# A minibinder against a Prevotellaceae PIN domain protein

The target is a PIN domain-containing nucleic acid-binding protein from Prevotellaceae.

Target sequence: MKRVFLDTNVLIDYLAHREPFFEEAAIIVSLAKHKKIRLYVASMSFAAASYILEKHYNNDLSIVKRVILKFMGWCRAVVIDERTIEEALASSFSDFEDGMQYVSAKRCKADVIVSRNTKDFVFSEIPCVEPHQFLEICLVN

Starting minibinder, 66 residues: SRDDELMVFFLNILQFFFDQKSANLGYDDSDEADFQAIVRYYKKLEKKMSPRADKFKARFERILRQ

The two are predicted to dock like this:
């Protein structure tokens, strides 16, 4: 079973129903619901998602909590600790948050990182693909 | 063909959602949104593959009928 790490933006695309990106994100999440993939997200991604849902999409915090709680039924949150921070600080990633996501993907032994901007992961030793590429490559193979 | 395998794969996922909905102790608005997203994606594939997709039409329509 493929171990799939979602970057923060793809998580937010799904949770906030961000068009036009929601459709492909929803299909990937459905694969986790259907137990076709193991889905992973960095723990810090939920902090970013909660901020966006509450402040940019004007959701009450109670709604945001229910949405996140439901989503956690289909994924594993990857712990962020001092090792994650230290490895990210030592990395070549120009964006520190992306470095922390990459280290999180390594620590959960992800087979693939799914991101809308694969350029952010140019230094990744883990294959990084866009959502549509994941669906085309991984579903038929 | 790979296109046929893709169509069957999505039909199986749509059937899973229908079965969950019919048994409905946990089917909610987020499941419905996901189901509708997959329906939209499937229709795009169906148009791209027409008329080859016609052999799947009866199964697709059965799933949508409830």
């Amino acid at each position: 079973m493929k171990r799939v790490f979602l970057d923060t933006n793809v998580l937010i695309d799904y949770l906030a129903h961000r068009e036009p990106f929601f459709e492909e994100a929803a299909i990937i999440v459905s694969l986790a619901k259907h137990k076709k993939i193991r889905l992973y997200v960095a723990s810090m991604s939920f902090a970013a998602a909660s901020y966006i849902l509450e402040k940019h999409y004007n959701n009450d915090l109670s709604i945001v909590k229910r949405v996140i709680l439901k989503f956690m039924g289909w994924c594993r949150a990857v712990v962020i600790d001092e090792r994650t921070i230290e490895e990210a600080l030592a990395s070549s990633f120009s964006d520190f948050e992306d470095g922390m996501q990459y280290v999180s993907a390594k620590r959960c032994k992800a087979d693939v990182i799914v991101s809308r901007n694969t350029k952010d992961f140019v230094f990744s030793e883990i294959p990084c693909v866009e959502p549509h590429q994941f669906l085309e490559i991984c579903l038929v193979n | 063909s790979r296109d046929d395998e893709l169509m069957v794969f999505f039909l199986n996922i749509l059937q899973f959602f229908f079965d969950q909905k019919s048994a409905n102790l946990g089917y909610d608005d987020s499941d419905e949104a996901d189901f509708q997203a997959i329906v939209r994606y499937y229709k795009k594939l169906e148009k791209k593959m027409s008329p080859r997709a016609d052999k799947f039409k009866a199964r697709f329509e059965r799933i949508l009928r409830q």

All structures and effects described here are computed predictions, untested by experiment.

## The surface around target Tyr14, Ile27 and Lys33

The first variant combines Phe9Val, Ile13Leu and Asp34Phe, and predicted binding is weakened relative to the parent, the best design so far, here the starting sequence. In the parent's helix 1, Phe9 rests against target Leu31 and Leu139, and Ile13 against target His34. On helix 2, Asp34 packs against and hydrogen-bonds to target Tyr14, and forms a salt bridge with target Lys33. Phenylalanine can make neither polar bond, and valine offers less nonpolar surface at position 9. Either could matter, but the variant has no reliable pose to inspect.

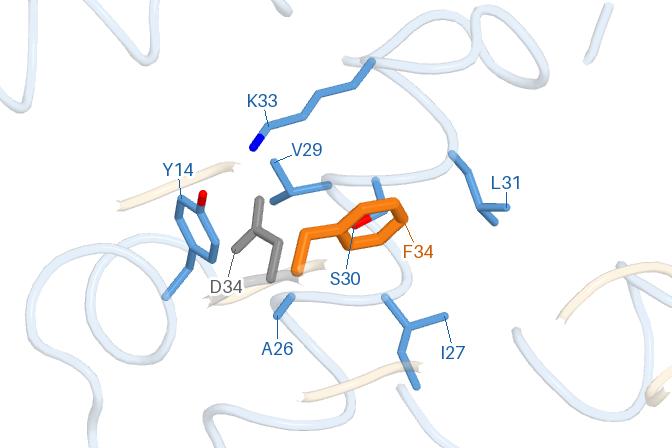
Asp34Phe, laid onto the parent's pose near target Tyr14 and Lys33, with the old side chain gray, the new one orange and target residues blue. In every panel, a dashed line is a polar contact in that particular model; the text counts only contacts that most of the models share.

The binder bearing Asp34Trp and Tyr41Arg is predicted to engage the target far less tightly than the parent does. Tryptophan removes the acid that pairs with target Lys33, while arginine replaces a helix 2 ring lying against target Glu23 and Ile27. The variant cannot be placed with confidence, so blame cannot be divided between them.

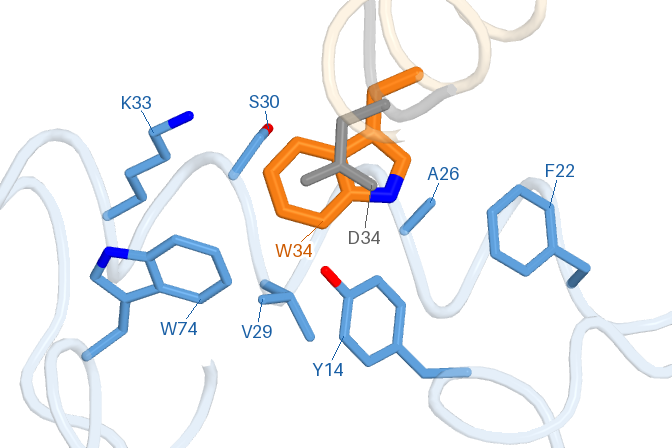
Asp34Trp beside target Tyr14, Lys33 and Trp74.

Computationally, the binder carrying Asp31Leu compares unfavorably with the parent. Asp31, early in helix 2, forms salt bridges with target Lys33 and Lys70. The new binding geometry is uncertain, but this single mutation suggests that the lysines prefer an acidic neighbor to a nonpolar one.

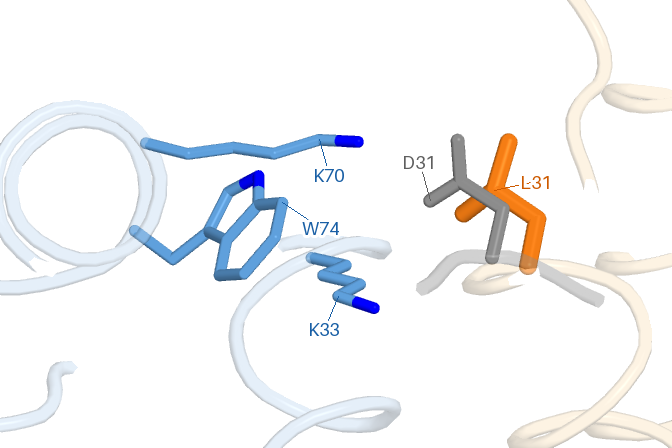
Asp31Leu with target Lys33, Lys70 and Trp74.

The variant with Gly26Tyr and Tyr41Gln is predicted to be affinity-lowering. Gly26, in the binder's loop, only grazes target Lys70, and no dependable complex emerges after the changes. Replacing glycine may restrict the loop's backbone, while glutamine may cover target Ile27 less well than a ring does.

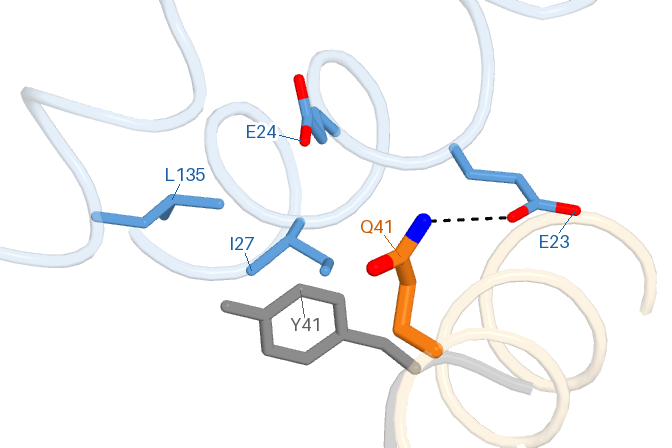
Tyr41Gln near target Glu23, Glu24 and Ile27.

As a result of Asp34Ala and Tyr41Gln, predicted affinity decreases. Alanine adds no bulk but gives up the polar bonds to target Tyr14 and Lys33. The pose is again unresolved, and Tyr41Gln could also account for the loss. The starting design remains the parent.

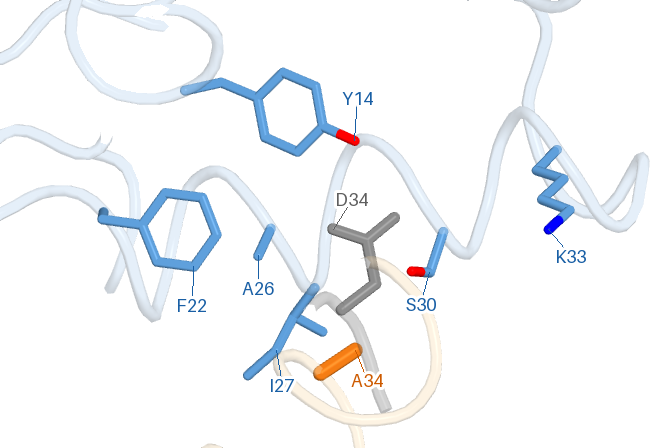
Asp34Ala beside target Tyr14, Ala26 and Lys33.

## The edges at target His34, Phe22 and the C-terminus

With Glu5Lys and Phe16Leu, both in helix 1, predicted binding is greatly improved, and this variant becomes the parent. Glu5 hardly reaches target Val140, and Lys5 has no stable partner. Leu16 lies against target His34 as phenylalanine does, and binder Gln20 now joins it, while binder Arg2 loses its hydrogen bond to target Asn141. The smaller leucine may let the helix settle against the histidine, but the contacts do not fully explain so large a gain or assign it to either mutation.

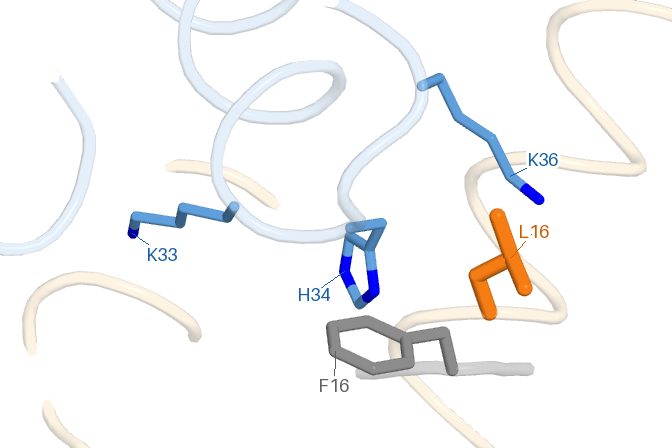
Phe16Leu with target Lys33, His34 and Lys36.

The binder bearing Lys5Tyr and Ala37His is expected to hold the target far less tightly than the new parent does. Tyr5 gains contact with target Val140. On helix 2, Ala37 fits against target Phe22 and Glu23, whereas His37 keeps only Phe22. Binder Asp34 gains bonding to target Ser30, and binder Lys48 pairs with target Glu136, but binder Phe10, Phe17 and Gln20 lose their packing against target Ile27, Ser30 and His34, respectively. The added bulk may shift the binder at the expense of helix 1.

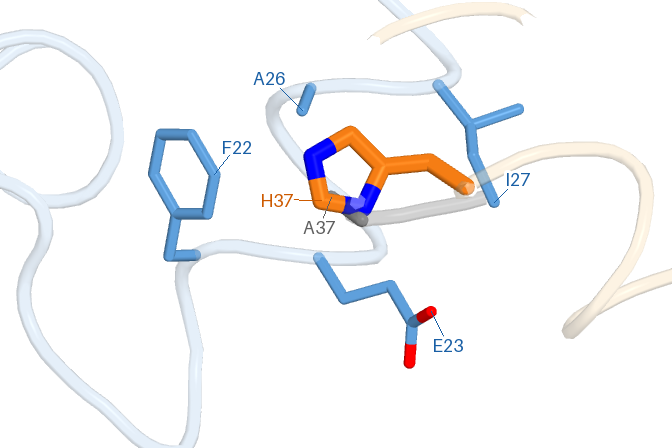
Ala37His near target Phe22 and Glu23.

In the computed comparison, the binder carrying Arg2Gly and Lys5His fares worse than the parent. Arg2 only brushes target Glu136, both new residues merely skim target Val140, and binder Arg40 gains contact with target Glu23. These contacts explain little, though glycine may loosen the start of helix 1.

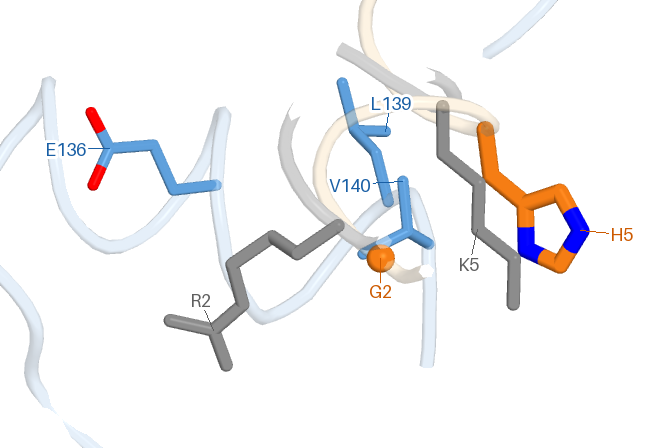
Arg2Gly and Lys5His with target Glu136, Leu139 and Val140.

## The target helix from Glu23 to His34

Variant Ile13Asn is predicted to be affinity-preserving, and the parent is retained. Ile13, which in this parent packs against target Leu31, gives way to an amide that hydrogen-bonds to target Ser30. Binder Gln20 trades packing for a hydrogen bond at target His34, and binder Asp34 picks up target Ala26. The new interactions plausibly offset the lost nonpolar contact.

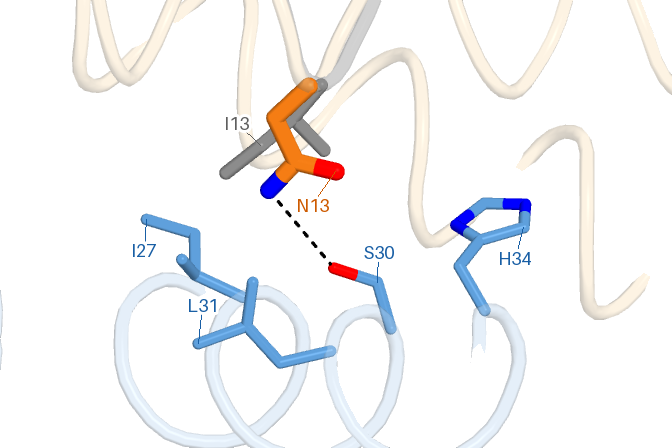
Ile13Asn among target Ile27, Ser30, Leu31 and His34.

With Phe17Ile, Ile38Ala and Lys44Arg together, modelled affinity falls. Binder Phe17 covers target Ser30 and His34, and binder Ile38 meets target Ile27, but their smaller replacements scarcely reach these partners. Arg44 preserves the salt bridge to target Glu23. Packing also lapses between binder Gln20 and target His34 and between binder Asp34 and target Tyr14, although binder Phe10 gains target Leu135. A less well filled interface is the likely cost.

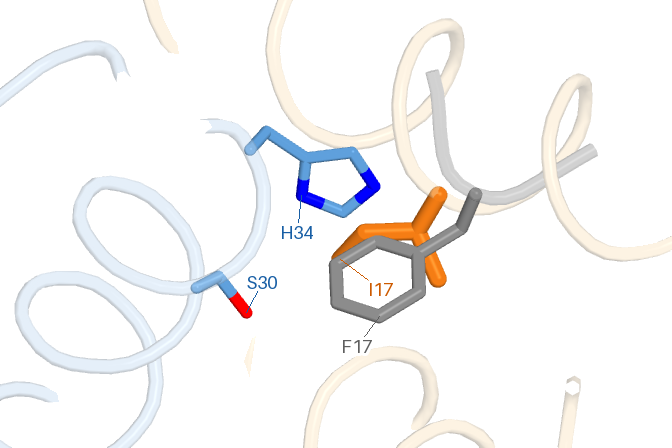
Phe17Ile opposite target Ser30 and His34.

For Arg2Ser with Ile38Lys, the prediction is greatly weakened binding. Arg2 makes little contact in the parent, whereas Ile38 sits against target Ile27. Lysine there would bring a charge onto a nonpolar surface, where losing its surrounding water is costly. This remains an inference, since two residues change and no trustworthy pose results.

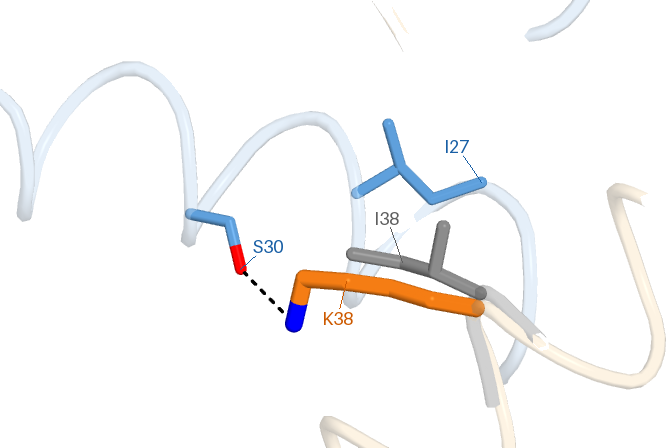
Ile38Lys near target Ile27 and Ser30.

The binder bearing Phe17Asn is predicted to engage the target less tightly than the parent does. Asparagine hydrogen-bonds to target Ser30 and His34, the residues the ring covers. Binder Asp31 gains a salt bridge to target Lys70, but binder Gln20 loses its packing against target His34, and the binder's own Ser30 loses a hydrogen bond to target Lys33. Polar bonds from a short side chain apparently cannot replace the ring's broad contact.

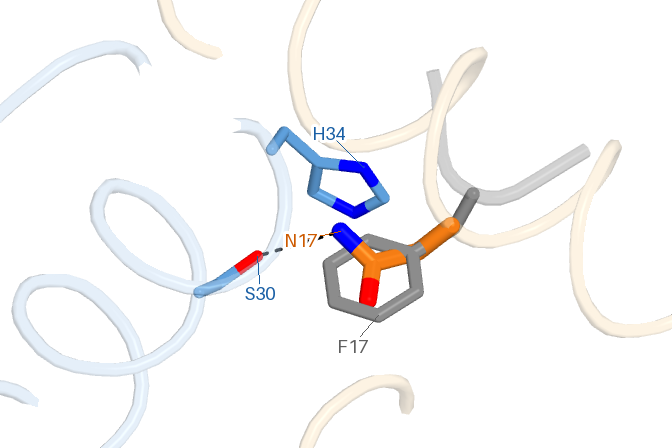
Phe17Asn opposite target Ser30 and His34.

Computationally, the binder carrying Ala37Gln and Tyr41Leu binds much less favorably than the parent. Ala37 lies close to target Phe22 and Glu23, and Tyr41 spans target Glu24 and Ile27. Glutamine may crowd the first site and leucine may underfill the second, but the variant's placement is too uncertain to tell.

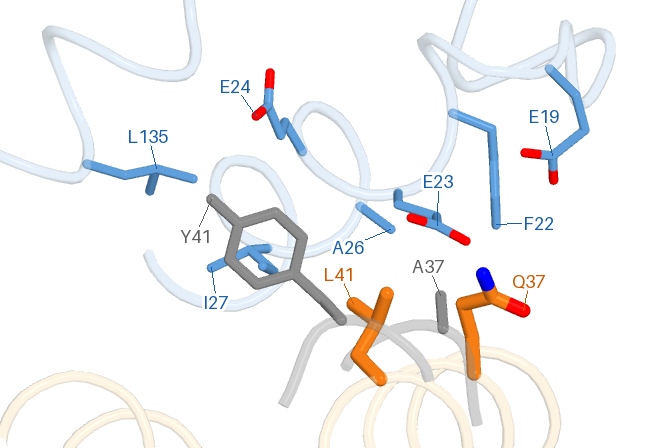
Tyr41Leu and Ala37Gln with target Phe22, Glu23, Glu24 and Ile27.

Variant Phe17Tyr is predicted to be strongly affinity-enhancing, and it becomes the parent. Tyrosine keeps the packing against target Ser30 and His34, extends it to target Lys33, and hydrogen-bonds to that serine. Binder Gln20 switches from packing to hydrogen bonding at target His34, binder Tyr41 hydrogen-bonds to target Glu24, and binder Asp34 contacts target Ala26. The contrast with asparagine suggests that a hydrogen bond pays here when the ring is kept.

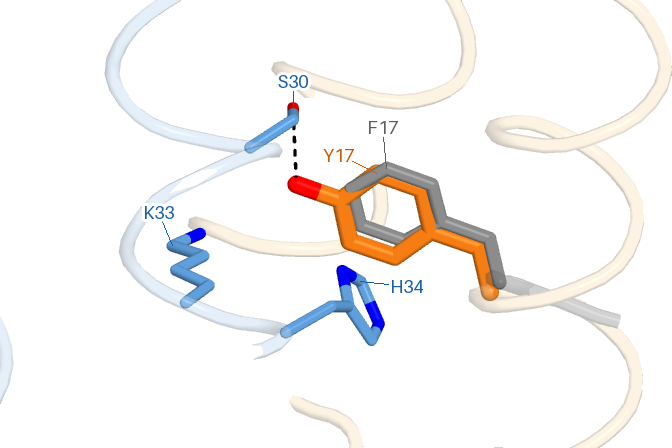
Phe17Tyr with target Ser30, Lys33 and His34.

As a result of Leu16Ile, predicted affinity drops sharply. Both isomers touch target His34, but neighboring binder Tyr17 loses its hydrogen bond to target Ser30 and its contact with target Lys33. Binder Phe9 also loses target Cys138, while binder Arg40 gains target Glu23. Isoleucine branches next to the backbone, which may disturb how helix 1 sits even though its own contact survives.

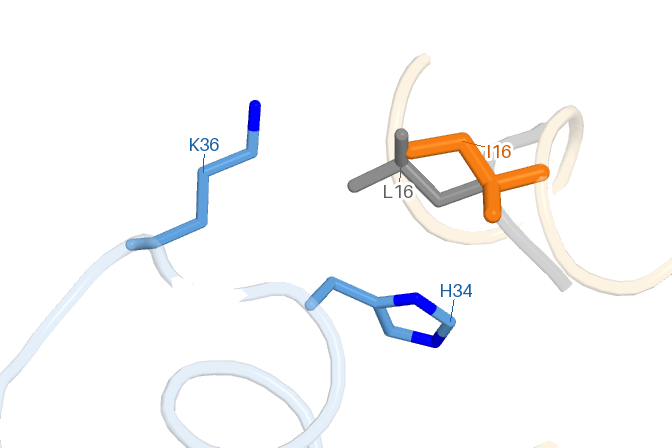
Leu16Ile near target His34 and Lys36.

With Leu6Glu, Leu16Lys and Tyr17Ala, modelled binding is greatly weakened relative to the parent. Glu6 still meets target Leu139, but sets a charge against that nonpolar residue. Lys16 keeps target His34 while approaching the like charge of target Lys36. Ala17 surrenders tyrosine's hydrogen bond and packing, and binder Ser30 loses its bonding to target Lys33. Each mutation could contribute, and new contacts from binder Asp28 and Asp31 to target Lys70 evidently do not compensate.

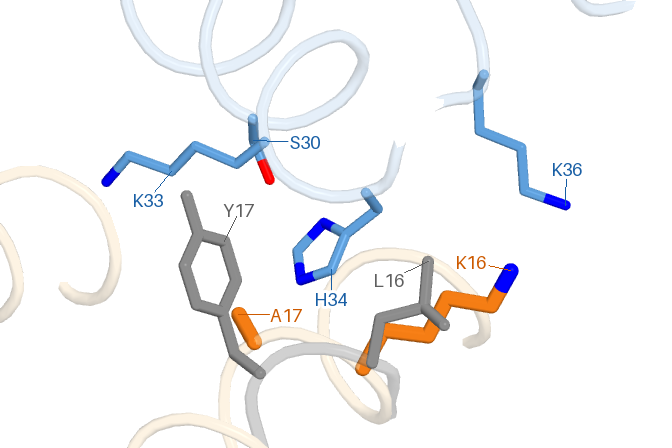
Tyr17Ala and Leu16Lys with target Ser30, Lys33, His34 and Lys36.

## The patches at target Leu139 and Tyr14

The binder bearing Leu6Met, Phe10Leu and Ser50Gly is predicted to engage the target more tightly than the parent does, and all three mutations are carried forward. Met6 keeps leucine's contact with target Leu139 and also reaches target Leu135. Leu10 retains the contact with target Ile27, and binder Lys5 now leans on target Leu139. Loop position 50 has no lasting target contact before or after. Flexible methionine may fit this nonpolar patch better, though its contribution is not isolated.

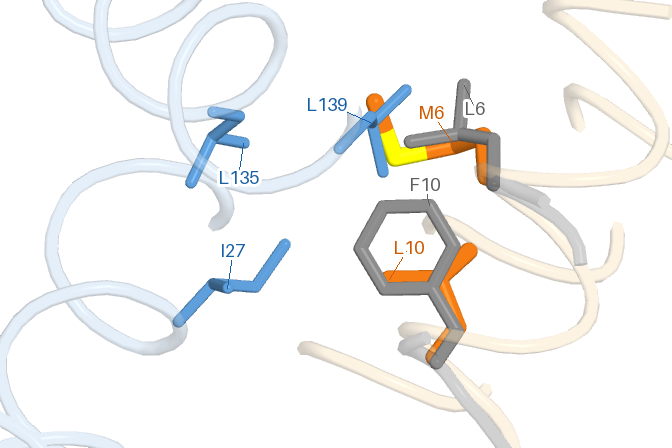
Leu6Met and Phe10Leu with target Ile27, Leu135 and Leu139.

Computationally, the binder carrying Asp34Trp and Ala37Arg compares very unfavorably with the parent. No convincing bound arrangement is found. Tryptophan cannot reproduce aspartate's polar bonds to target Tyr14 and Lys33, and arginine may be too long for alanine's place against target Phe22 and Glu23, despite the acid nearby.

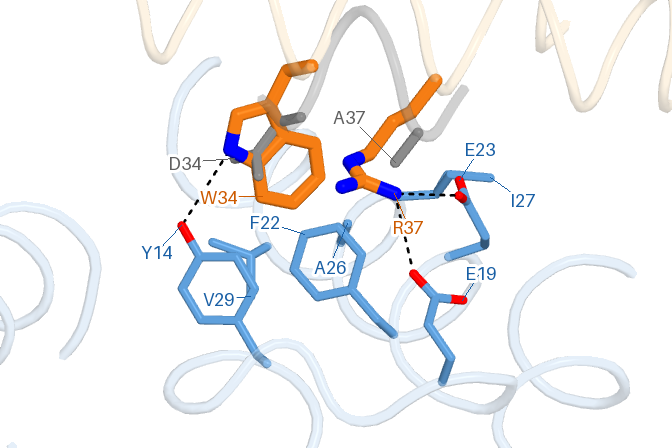
Asp34Trp and Ala37Arg near target Tyr14, Phe22, Glu23 and Ala26.

After Lys5Gln, predicted affinity holds, and the parent keeps lysine. Both side chains lie against target Leu139, which suggests that this contact uses their methylene groups and does not need a positive charge.

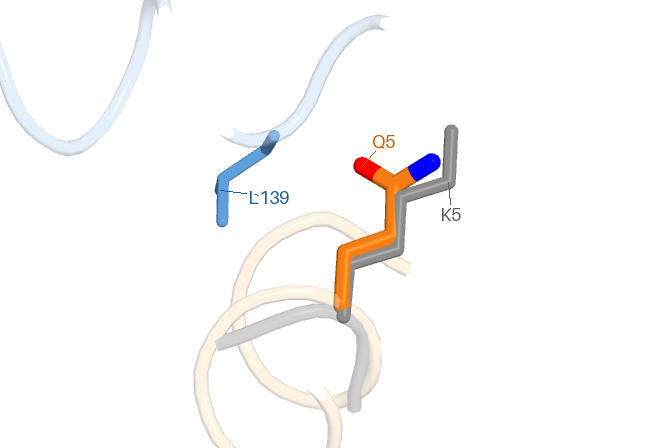
Lys5Gln beside target Leu139.

## The whole interface

The best design carries Glu5Lys, Leu6Met, Phe10Leu, Phe16Leu, Phe17Tyr and Ser50Gly. It is predicted to bind far better than the start, with a confidently modelled interface.

Final sequence: SRDDKMMVFLLNILQLYFDQKSANLGYDDSDEADFQAIVRYYKKLEKKMGPRADKFKARFERILRQ

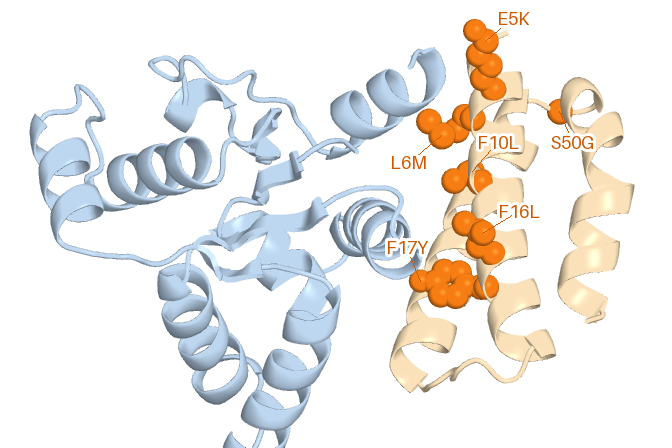
The final complex, with the target pale blue, the binder pale orange and side chains that differ from the start as orange spheres.

On helix 1, the predictions favor nonpolar side chains at binder positions 6, 9 and 10, covering target Ile27, Leu31, Leu135, Cys138 and Leu139. The clearest single preferences are tyrosine at 17, combining ring packing with a hydrogen bond to target Ser30, and leucine over isoleucine at 16, beside target His34. Binder positions 5 and 13 tolerate glutamine and asparagine, respectively.

In the loop and helix 2, they favor complementary charges. Binder Asp28, Asp31 and Asp34 face target Lys70 and Lys33, with Asp34 also bonding to target Tyr14, while binder Arg40 and Lys44 face the acidic patch of target Glu19 and Glu23. Alongside these, the best design keeps a small Ala37, a nonpolar Ile38 and an aromatic Tyr41, although the evidence for these and for Asp34 comes from combined mutations.

The predictions argue against removing the acids at binder positions 31 and 34, enlarging 37, putting a charge at 38 or a lysine near target Lys36, and giving up the rings at 17 and 41.